Q: A glutamate on a helix of the target, flanked by other acidic residues, faces the CDR2 loop of a nanobody. The target is a putative pterin-4-alpha-carbinolamine dehydratase from Modestobacter.

Target sequence: MARRILLNPDELSDALEELPEWAGDVHGIHRRVKGIDFRSAARCVTALADVAEELDHHPDVEISYGNLTVHLITHSVDGVTELDVEFARRADVHLDDAGETA

Starting nanobody: QVQLVESGGGLVQAGDSLRLSCAASGRTFDHAAMGWFRQALGKEREFVAVISWRGRRTYYTDSVKGRFTISRDNAKNTVYLQMNSLKPEDTAVYYCARKQPFVALSERRDEDYYYWGQGTQVTVSS

Computed backbone of the complex, before any changes:
Amino acid sequence: MARRILLNPDELSDALEELPEWAGDVHGIHRRVKGIDFRSAARCVTALADVAEELDHHPDVEISYGNLTVHLITHSVDGVTELDVEFARRADVHLDDAGETA
Amino acid sequence: QVQLVESGGGLVQAGDSLRLSCAASGRTFDHAAMGWFRQALGKEREFVAVISWRGRRTYYTDSVKGRFTISRDNAKNTVYLQMNSLKPEDTAVYYCARKQPFVALSERRDEDYYYWGQGTQVTVSS
Repeated sequence: MARRILLNPDELSDALEELPEWAGDVHGIHRRVKGIDFRSAARCVTALADVAEELDHHPDVEISYGNLTVHLITHSVDGVTELDVEFARRADVHLDDAGETA
Repeated sequence: QVQLVESGGGLVQAGDSLRLSCAASGRTFDHAAMGWFRQALGKEREFVAVISWRGRRTYYTDSVKGRFTISRDNAKNTVYLQMNSLKPEDTAVYYCARKQPFVALSERRDEDYYYWGQGTQVTVSS
């Protein structure tokens, strides 16, 4: 179980090397899936809910016409933690799939 | 005070190789992905290559894949572009730039970069 320990800039940079679709800094990271219709975005968010339950950690999600954006921060410590990075890793499975089939 | 300085350009024959360098002063490269762009006379500046901060991820425009290699030496604050099997179509001014920190490495647009260098001319004769 990943802990809610803040990443410093070097640690986050190392994590983002493995998450090339994610961007941000120690105050929050995000990924945007472009060219996705609303129904596909909603289906993807439903899949992300399973990840959120497994980790007891919830993203902020934005669906705009043609875009799905997932934002990650651990609000209790006001920054990006290992838990956010773990969420991003698991989310990529679903976000990659959504980008391909949308 | 941040400056990027490109060097290594010149006039070469088709099939030749060149190595471009992009040197930074200050803390320009700290945690930054760095990119190379080029602008041919009368055309818009186009993406060539990008390298992540640790150098584990690289992306190239299709026309240079297999011929160009981007690399970096963070101890020297320098980014390189090794250009092999050069073609007349590669003739351009080559620029390096720092990628915006809030844009994913996979994004390749000119607007996703800043702190542009002055450029170095590469001319490939047939």

How are changes to the nanobody judged?

A: Each step is compared with the working design, the best so far, and replaces it only by scoring above it. All structures and binding effects are predictions, with no binder made or tested. That glutamate is E17, and numbering runs sequentially along each chain, without an antibody scheme.

Q: The first step changes the binder's H to N at position 31, K to L at 99 and S to A at 106. What do the old residues touch?

A: H31, in CDR1, packs against the target's P9, D10 and S13 and hydrogen-bonds to D10. In CDR3, K99 has no steady contact and S106 hydrogen-bonds to E21. The variant scores below the start, with no reliable pose. Removing hydrogen-bonding side chains may matter, but the effects cannot be separated.

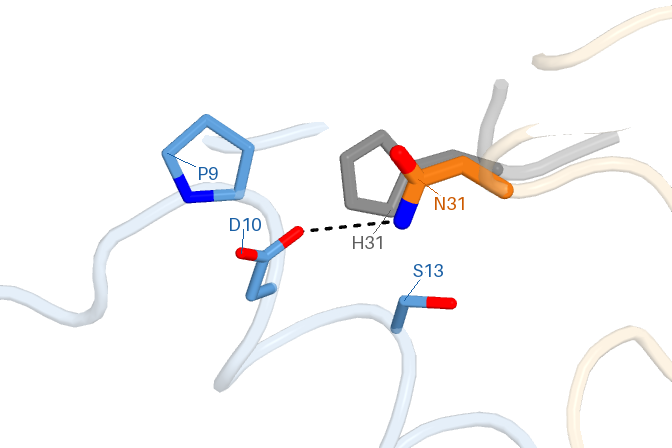
H to N at position 31 near P9, D10 and S13, with the old side chain gray, the new one orange and target residues blue. In every panel, a dashed line is a polar contact in that particular model; the text goes by what most predictions agree on, which may be fewer bonds.

Q: What about Y to I at position 59, P to N at 101, E to L at 107 and R to Y at 109?

A: Y59 grazes the target's P20, P101 makes a backbone hydrogen bond with G24, and E107 forms a salt bridge with K34, which also lies near the like-charged R109. The set is predicted to be harmful. Its placement is uncertain, though losing the bridge or proline's rigidity could contribute.

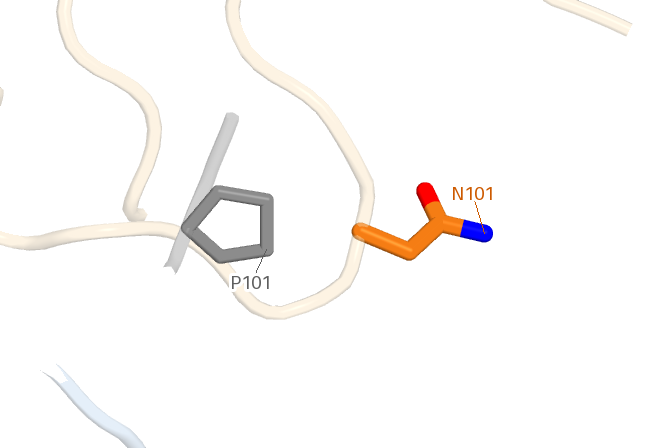
P to N at position 101, laid onto the earlier pose, with no target residue close enough to draw.

Q: And R to K at position 54, F to Q at 102 and V to W at 103?

A: R54 forms a salt bridge with the target's D14, packs against E17 and makes a backbone hydrogen bond to it. F102 rests on G24 and D25, while V103 brushes A23. These mutations are predicted to be harmless but are not kept. K54 repeats arginine's contacts, Q102 trades its packing for a backbone bond to H30, W103 meets R32, and A104 reaches W22. Gains and losses may cancel.

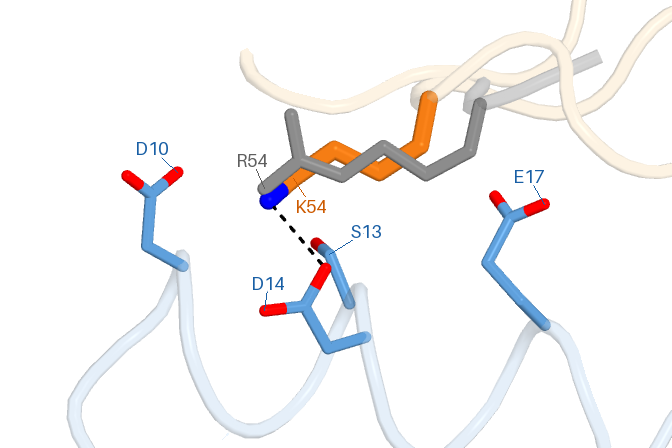
R to K at position 54, with D10, S13, D14 and E17.

Q: Suppose R to K at position 54 comes with W to Y at 53 and Y to D at 114.

A: Beside R54 and its bridge to D14, W53 makes a backbone hydrogen bond to the target's E17. Y114 has no steady contact. This combination scores above the start and becomes the working design. K54 now bridges both D10 and D14 and adds packing on S13 and D14. Y53 only skims the helix, H31 loses its bond to D10, and D114 stays clear. The smaller ring may let lysine settle between the aspartates, but no mutation is isolated.

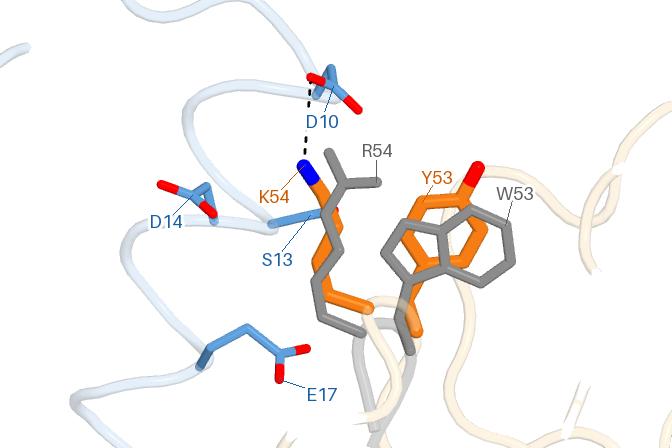
R to K at position 54 and W to Y at 53, with D10, S13, D14 and E17.

Q: Next come Y to R at position 53, R to M at 57 and F to L at 102.

A: Y53 lightly touches the target's D10, S13 and E17. R57 bonds to E17's backbone and pairs with E18, while F102 packs on D25 and makes a backbone bond to H30. The result scores below the working design and has no dependable pose. Methionine cannot form the E18 salt bridge, which is one possible cause.

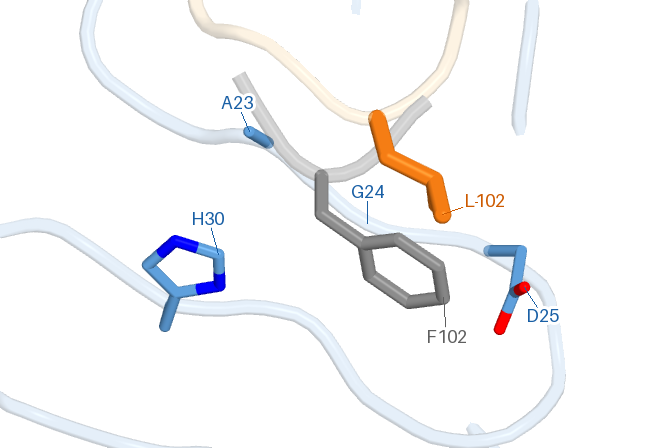
F to L at position 102, with A23, G24, D25 and H30.

Q: What does Y to H at position 53 do alone?

A: Y53 has only those glancing helix contacts, yet the mutation is predicted to be harmful. The binder can no longer be placed reliably, and such light contacts do not explain why.

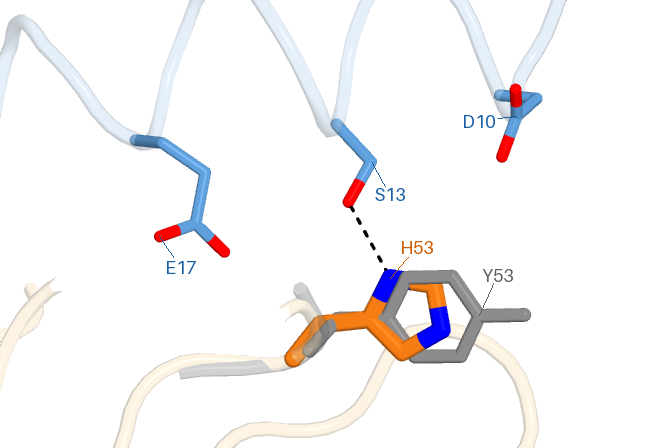
Y to H at position 53, with D10, S13 and E17.

Q: How about Y to W at position 53, K to R at 54, R to H at 57 and G in place of F at 102?

A: Y53 skims the helix, K54 bridges the target's D10 and D14, R57 pairs with E18, and F102 contacts D25 and H30. Together the mutations score below the working design. W53 regains its backbone bond to E17, H57 packs on P20, and G102 bonds to G24's backbone. However, the bridges from 54 to D10, 57 to E18 and R56 to D14 disappear, suggesting poorer charge pairing along the helix.

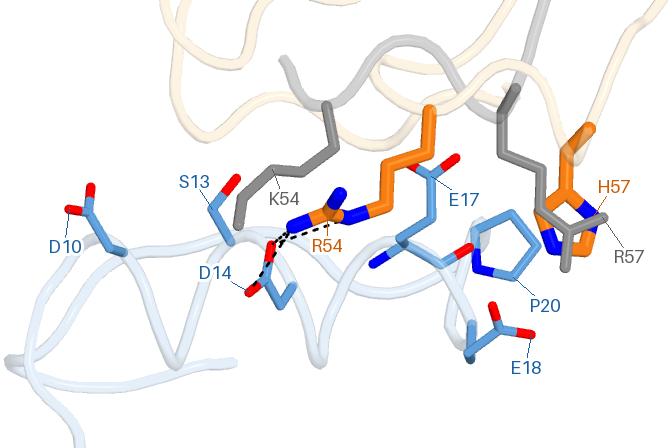
K to R at position 54 and R to H at 57, with D10, D14, E17, E18 and P20.

Q: Then Y to W at position 53, R to L at 56 and S to G at 106?

A: Y53's contacts are light, but R56 bridges the target's D14 and E18 and lies against E17, and S106 bonds to E21. This step is predicted to be very harmful, leaving no trustworthy pose. Leucine and glycine cannot supply those polar side-chain contacts, a plausible reason.

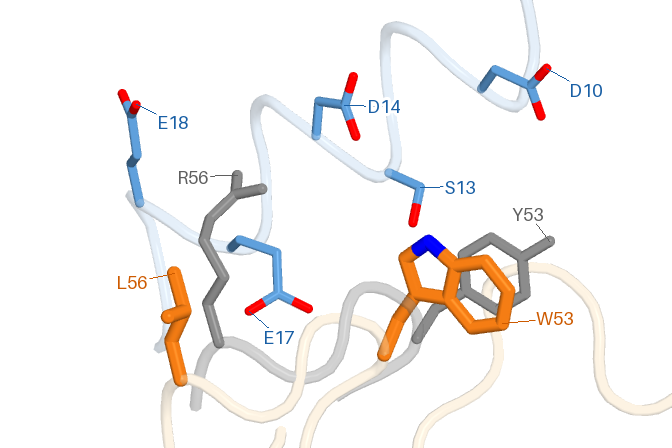
R to L at position 56 and Y to W at 53, with D10, S13, D14, E17 and E18.

Q: What happens with just K to L at position 99?

A: K99 has no lasting target contact. The mutation is predicted to be harmless and is not kept. L99 also stays clear, while R57 gains packing on E17 and P101 loses its bond to G24. This hints that the first step's cost lies at 31 or 106, although the background differs.

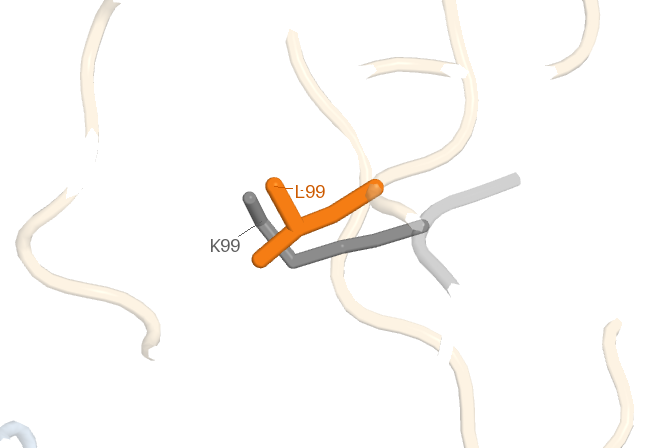
K to L at position 99, with no target residue close enough to draw.

Q: And V to Y at position 103, S to R at 106 and E to Y at 107?

A: V103 grazes the target's A23, S106 bonds to E21, and E107 pairs with K34. The variant scores far below the working design, with its position unresolved. Larger side chains may crowd CDR3, and tyrosine cannot keep the salt bridge.

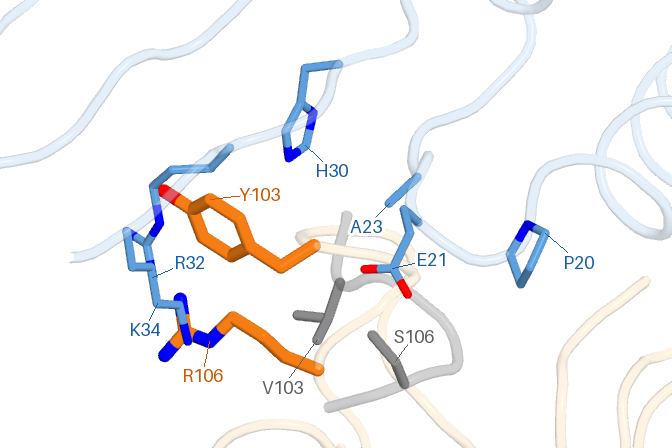
S to R at position 106 and V to Y at 103, laid onto the earlier pose, with P20, E21, A23 and K34.

Q: What of G to L at position 55, Y to F at 59 and S to N at 106?

A: G55 just reaches the target's E17, Y59 brushes P20, and S106 bonds to E21. The trio is predicted to be strongly harmful, and no convincing pose emerges. Glycine may permit a CDR2 turn that leucine resists, though the other mutations could also be responsible.

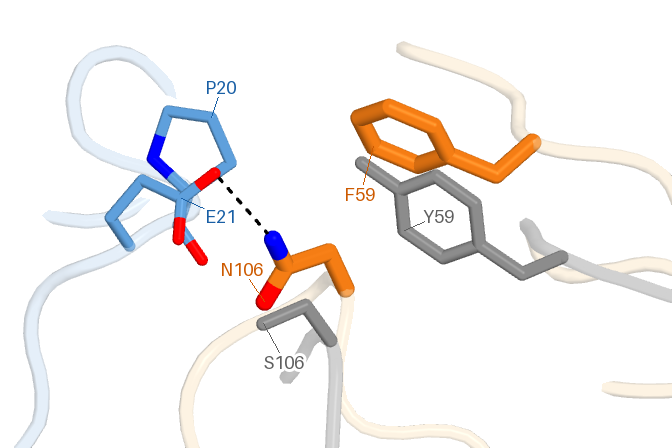
S to N at position 106 and Y to F at 59, with P20 and E21.

Q: Take H to D at position 31 by itself.

A: H31 packs against the target's P9 and D10. Aspartate scores far below it, with no reliable placement. A negative charge beside D10, on an already acidic helix, is probably repelled.

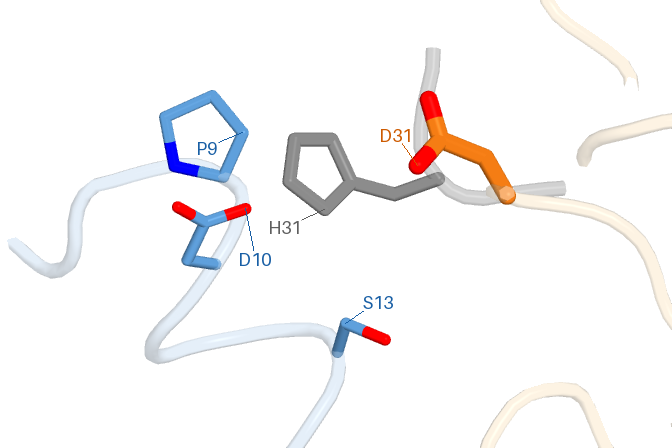
H to D at position 31, with P9, D10 and S13.

Q: And S to T at position 106?

A: S106 hydrogen-bonds to the target's E21. The mutation is predicted to be helpful and joins the working design. T106 keeps that bond and packs against P20 and E21, while R57 gains packing on E17. Threonine's extra methyl probably fills a small space without sacrificing the hydroxyl.

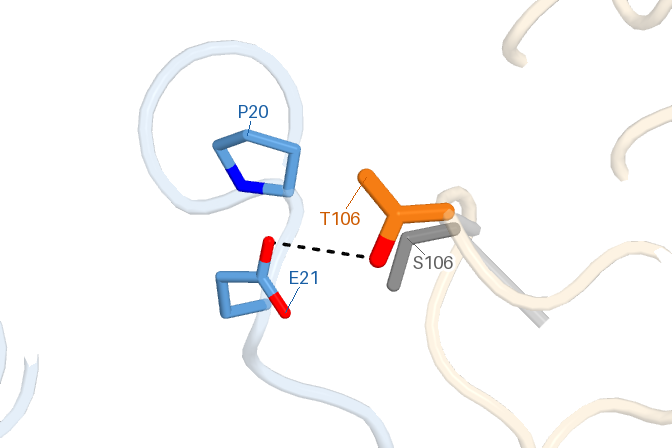
S to T at position 106, with P20 and E21.

Q: What about A to K at position 104?

A: A104 rests against the target's E21. Lysine scores below alanine here. It forms a salt bridge with E21, and CDR2 gains some packing, but L105 loses its backbone bond and packing with P20, and F102 leaves G24. The long side chain seems to unseat CDR3, costing more than the bridge returns.

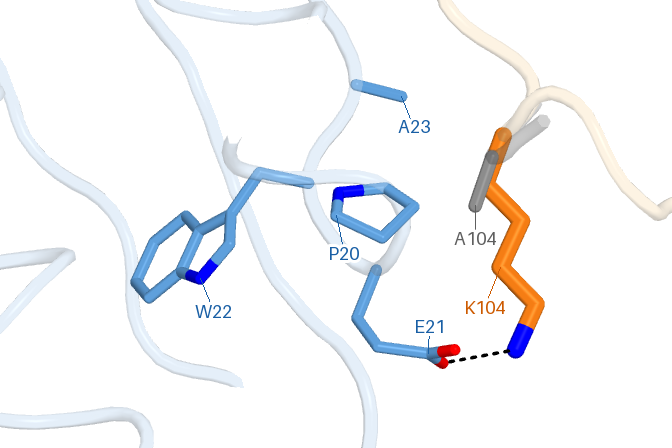
A to K at position 104, with P20, E21, W22 and A23.

Q: Now S to I at position 52, R to D at 57 and A to H at 104.

A: S52 hydrogen-bonds to the target's E17, R57 contacts E17 and bridges E18, and A104 packs on E21. The set is predicted to be very harmful and yields no credible pose. Aspartate facing those glutamates is one suspect, alongside the lost hydroxyl and added bulk.

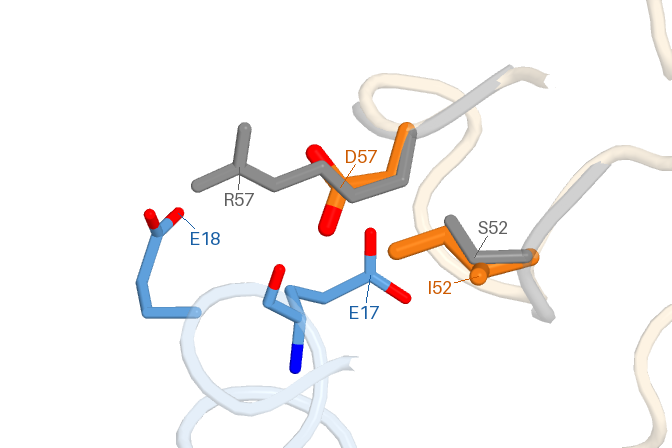
R to D at position 57 and S to I at 52, laid onto the earlier pose, with E17 and E18.

Q: How does F to Y at position 102 fare?

A: F102 packs on the target's G24 and D25 and makes a backbone bond to H30. Tyrosine scores about level and is not adopted. It hydrogen-bonds to D25, packs on G24 and H30 and keeps the backbone bond. The new bond may merely replace one to water.

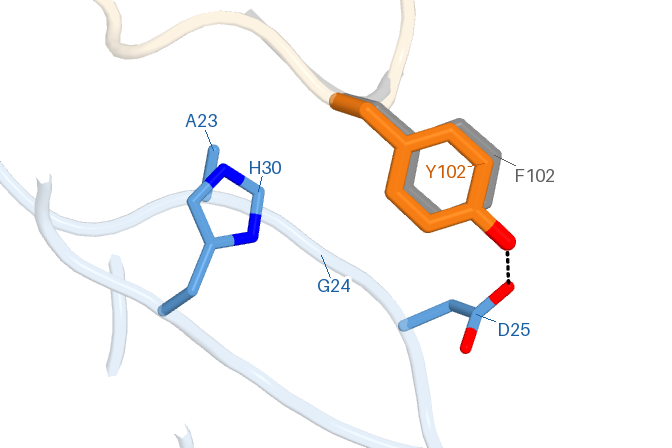
F to Y at position 102, with A23, G24, D25 and H30.

Q: And S to Y at position 52, P to I at 101 and F to I at 102?

A: S52 bonds to the target's E17, P101 bonds to G24's backbone, and F102 contacts G24, D25 and H30. This variant scores far below the working design. Both isoleucines keep their backbone bonds, though I102 loses its packing, and H31 and Y53 gain helix contacts. Y52 packs on E17 and P20 without the hydrogen bond, and K54 loses its D14 bridge. Bulk at 52 may disturb CDR2's polar contacts.

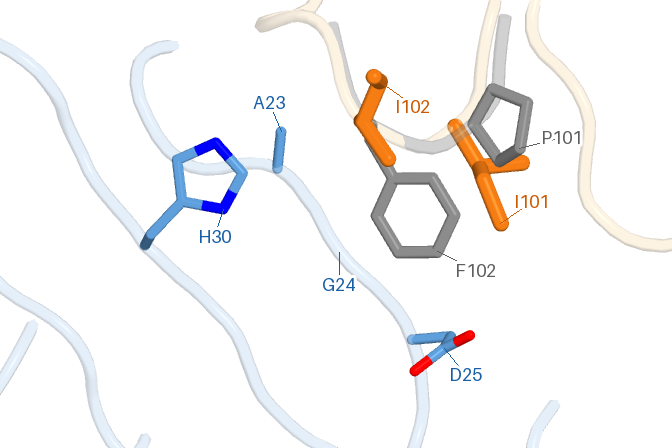
F to I at position 102 and P to I at 101, with A23, G24, D25 and H30.

Q: Consider H to R at position 31, R to K at 57, F to G at 102 and D to R at 110.

A: H31 packs on the target's P9, R57 contacts E17 and E18, F102 touches G24, D25 and H30, and D110 has no steady partner. The combination is predicted to be helpful and becomes the working design. R31 stays on P9, K57 bridges E18 and packs on both glutamates, and G102 keeps only the backbone bond to H30. R110 makes no steady contact, while Y53 gains packing on S13 and a backbone bond to E17. Extra positive charge may suit this acidic surface, but the credit cannot be divided.

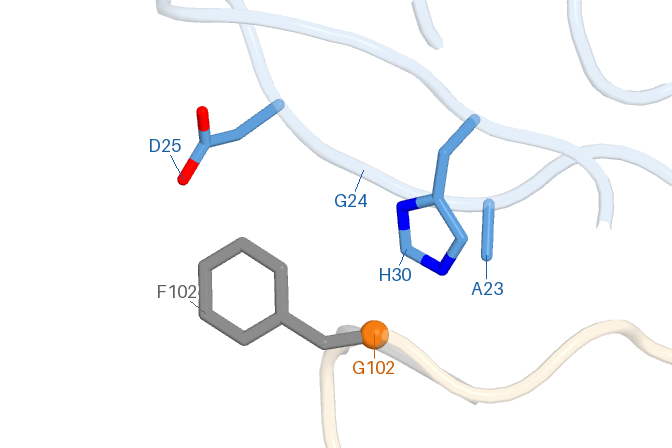
F to G at position 102, with A23, G24, D25 and H30.

Q: What about K to N at position 57?

A: K57 lies against the target's E17 and E18 and pairs with E18's charge. Asparagine scores below it. N57 only bonds to E17's backbone, and Y53 loses its own bond to E17. A short neutral side chain apparently cannot replace lysine's reach and charge.

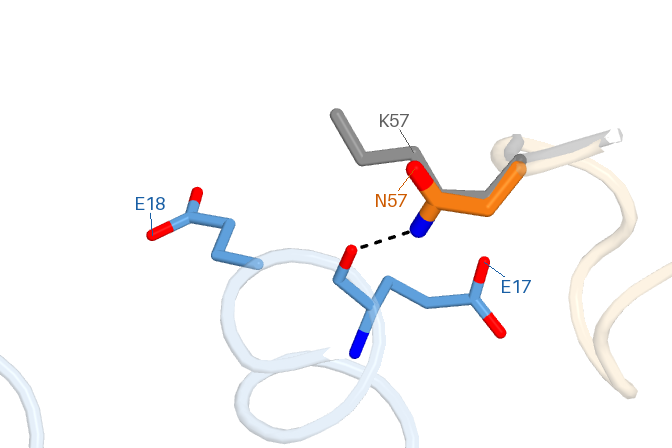
K to N at position 57, with E17 and E18.

Q: Which design comes out best?

A: The one carrying R31, Y53, K54, K57, G102, T106, R110 and D114. It scores far above the start, with a confidently predicted interface.

Final sequence: QVQLVESGGGLVQAGDSLRLSCAASGRTFDRAAMGWFRQALGKEREFVAVISYKGRKTYYTDSVKGRFTISRDNAKNTVYLQMNSLKPEDTAVYYCARKQPGVALTERRREDYDYWGQGTQVTVSS

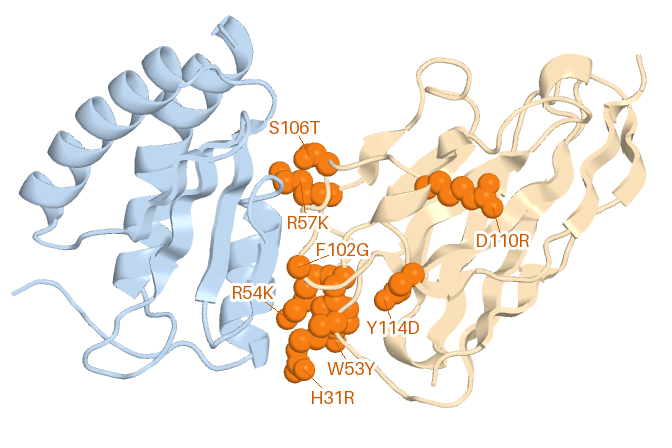
The final complex, with the target pale blue, the binder pale orange and side chains that differ from the start as orange spheres.

Q: What does this target want from a binder?

A: The predictions favor long, positive side chains along its acidic helix: binder K54 against D10 and D14, R56 against D14 and E18, and K57 against E18. Between them, the target's E17 takes a hydrogen bond from S52 and backbone bonds from CDR2. Tyrosine is preferred to histidine at 53.

Against the target's P20 and E21, the predictions favor a close fit: small A104, L105 with its packing and backbone bond, and T106 with both hydroxyl and methyl. E107 pairs with K34, though its value is never isolated. Position 102 appears tolerant, since its bond to H30 comes from the backbone.

They disfavor an acid at 31, a short neutral residue at 57 and lysine at 104. Combined mutations also caution against bulk at 52 or 106 and losing the charge at 56. A new salt bridge is not expected to pay if it displaces the contacts around it.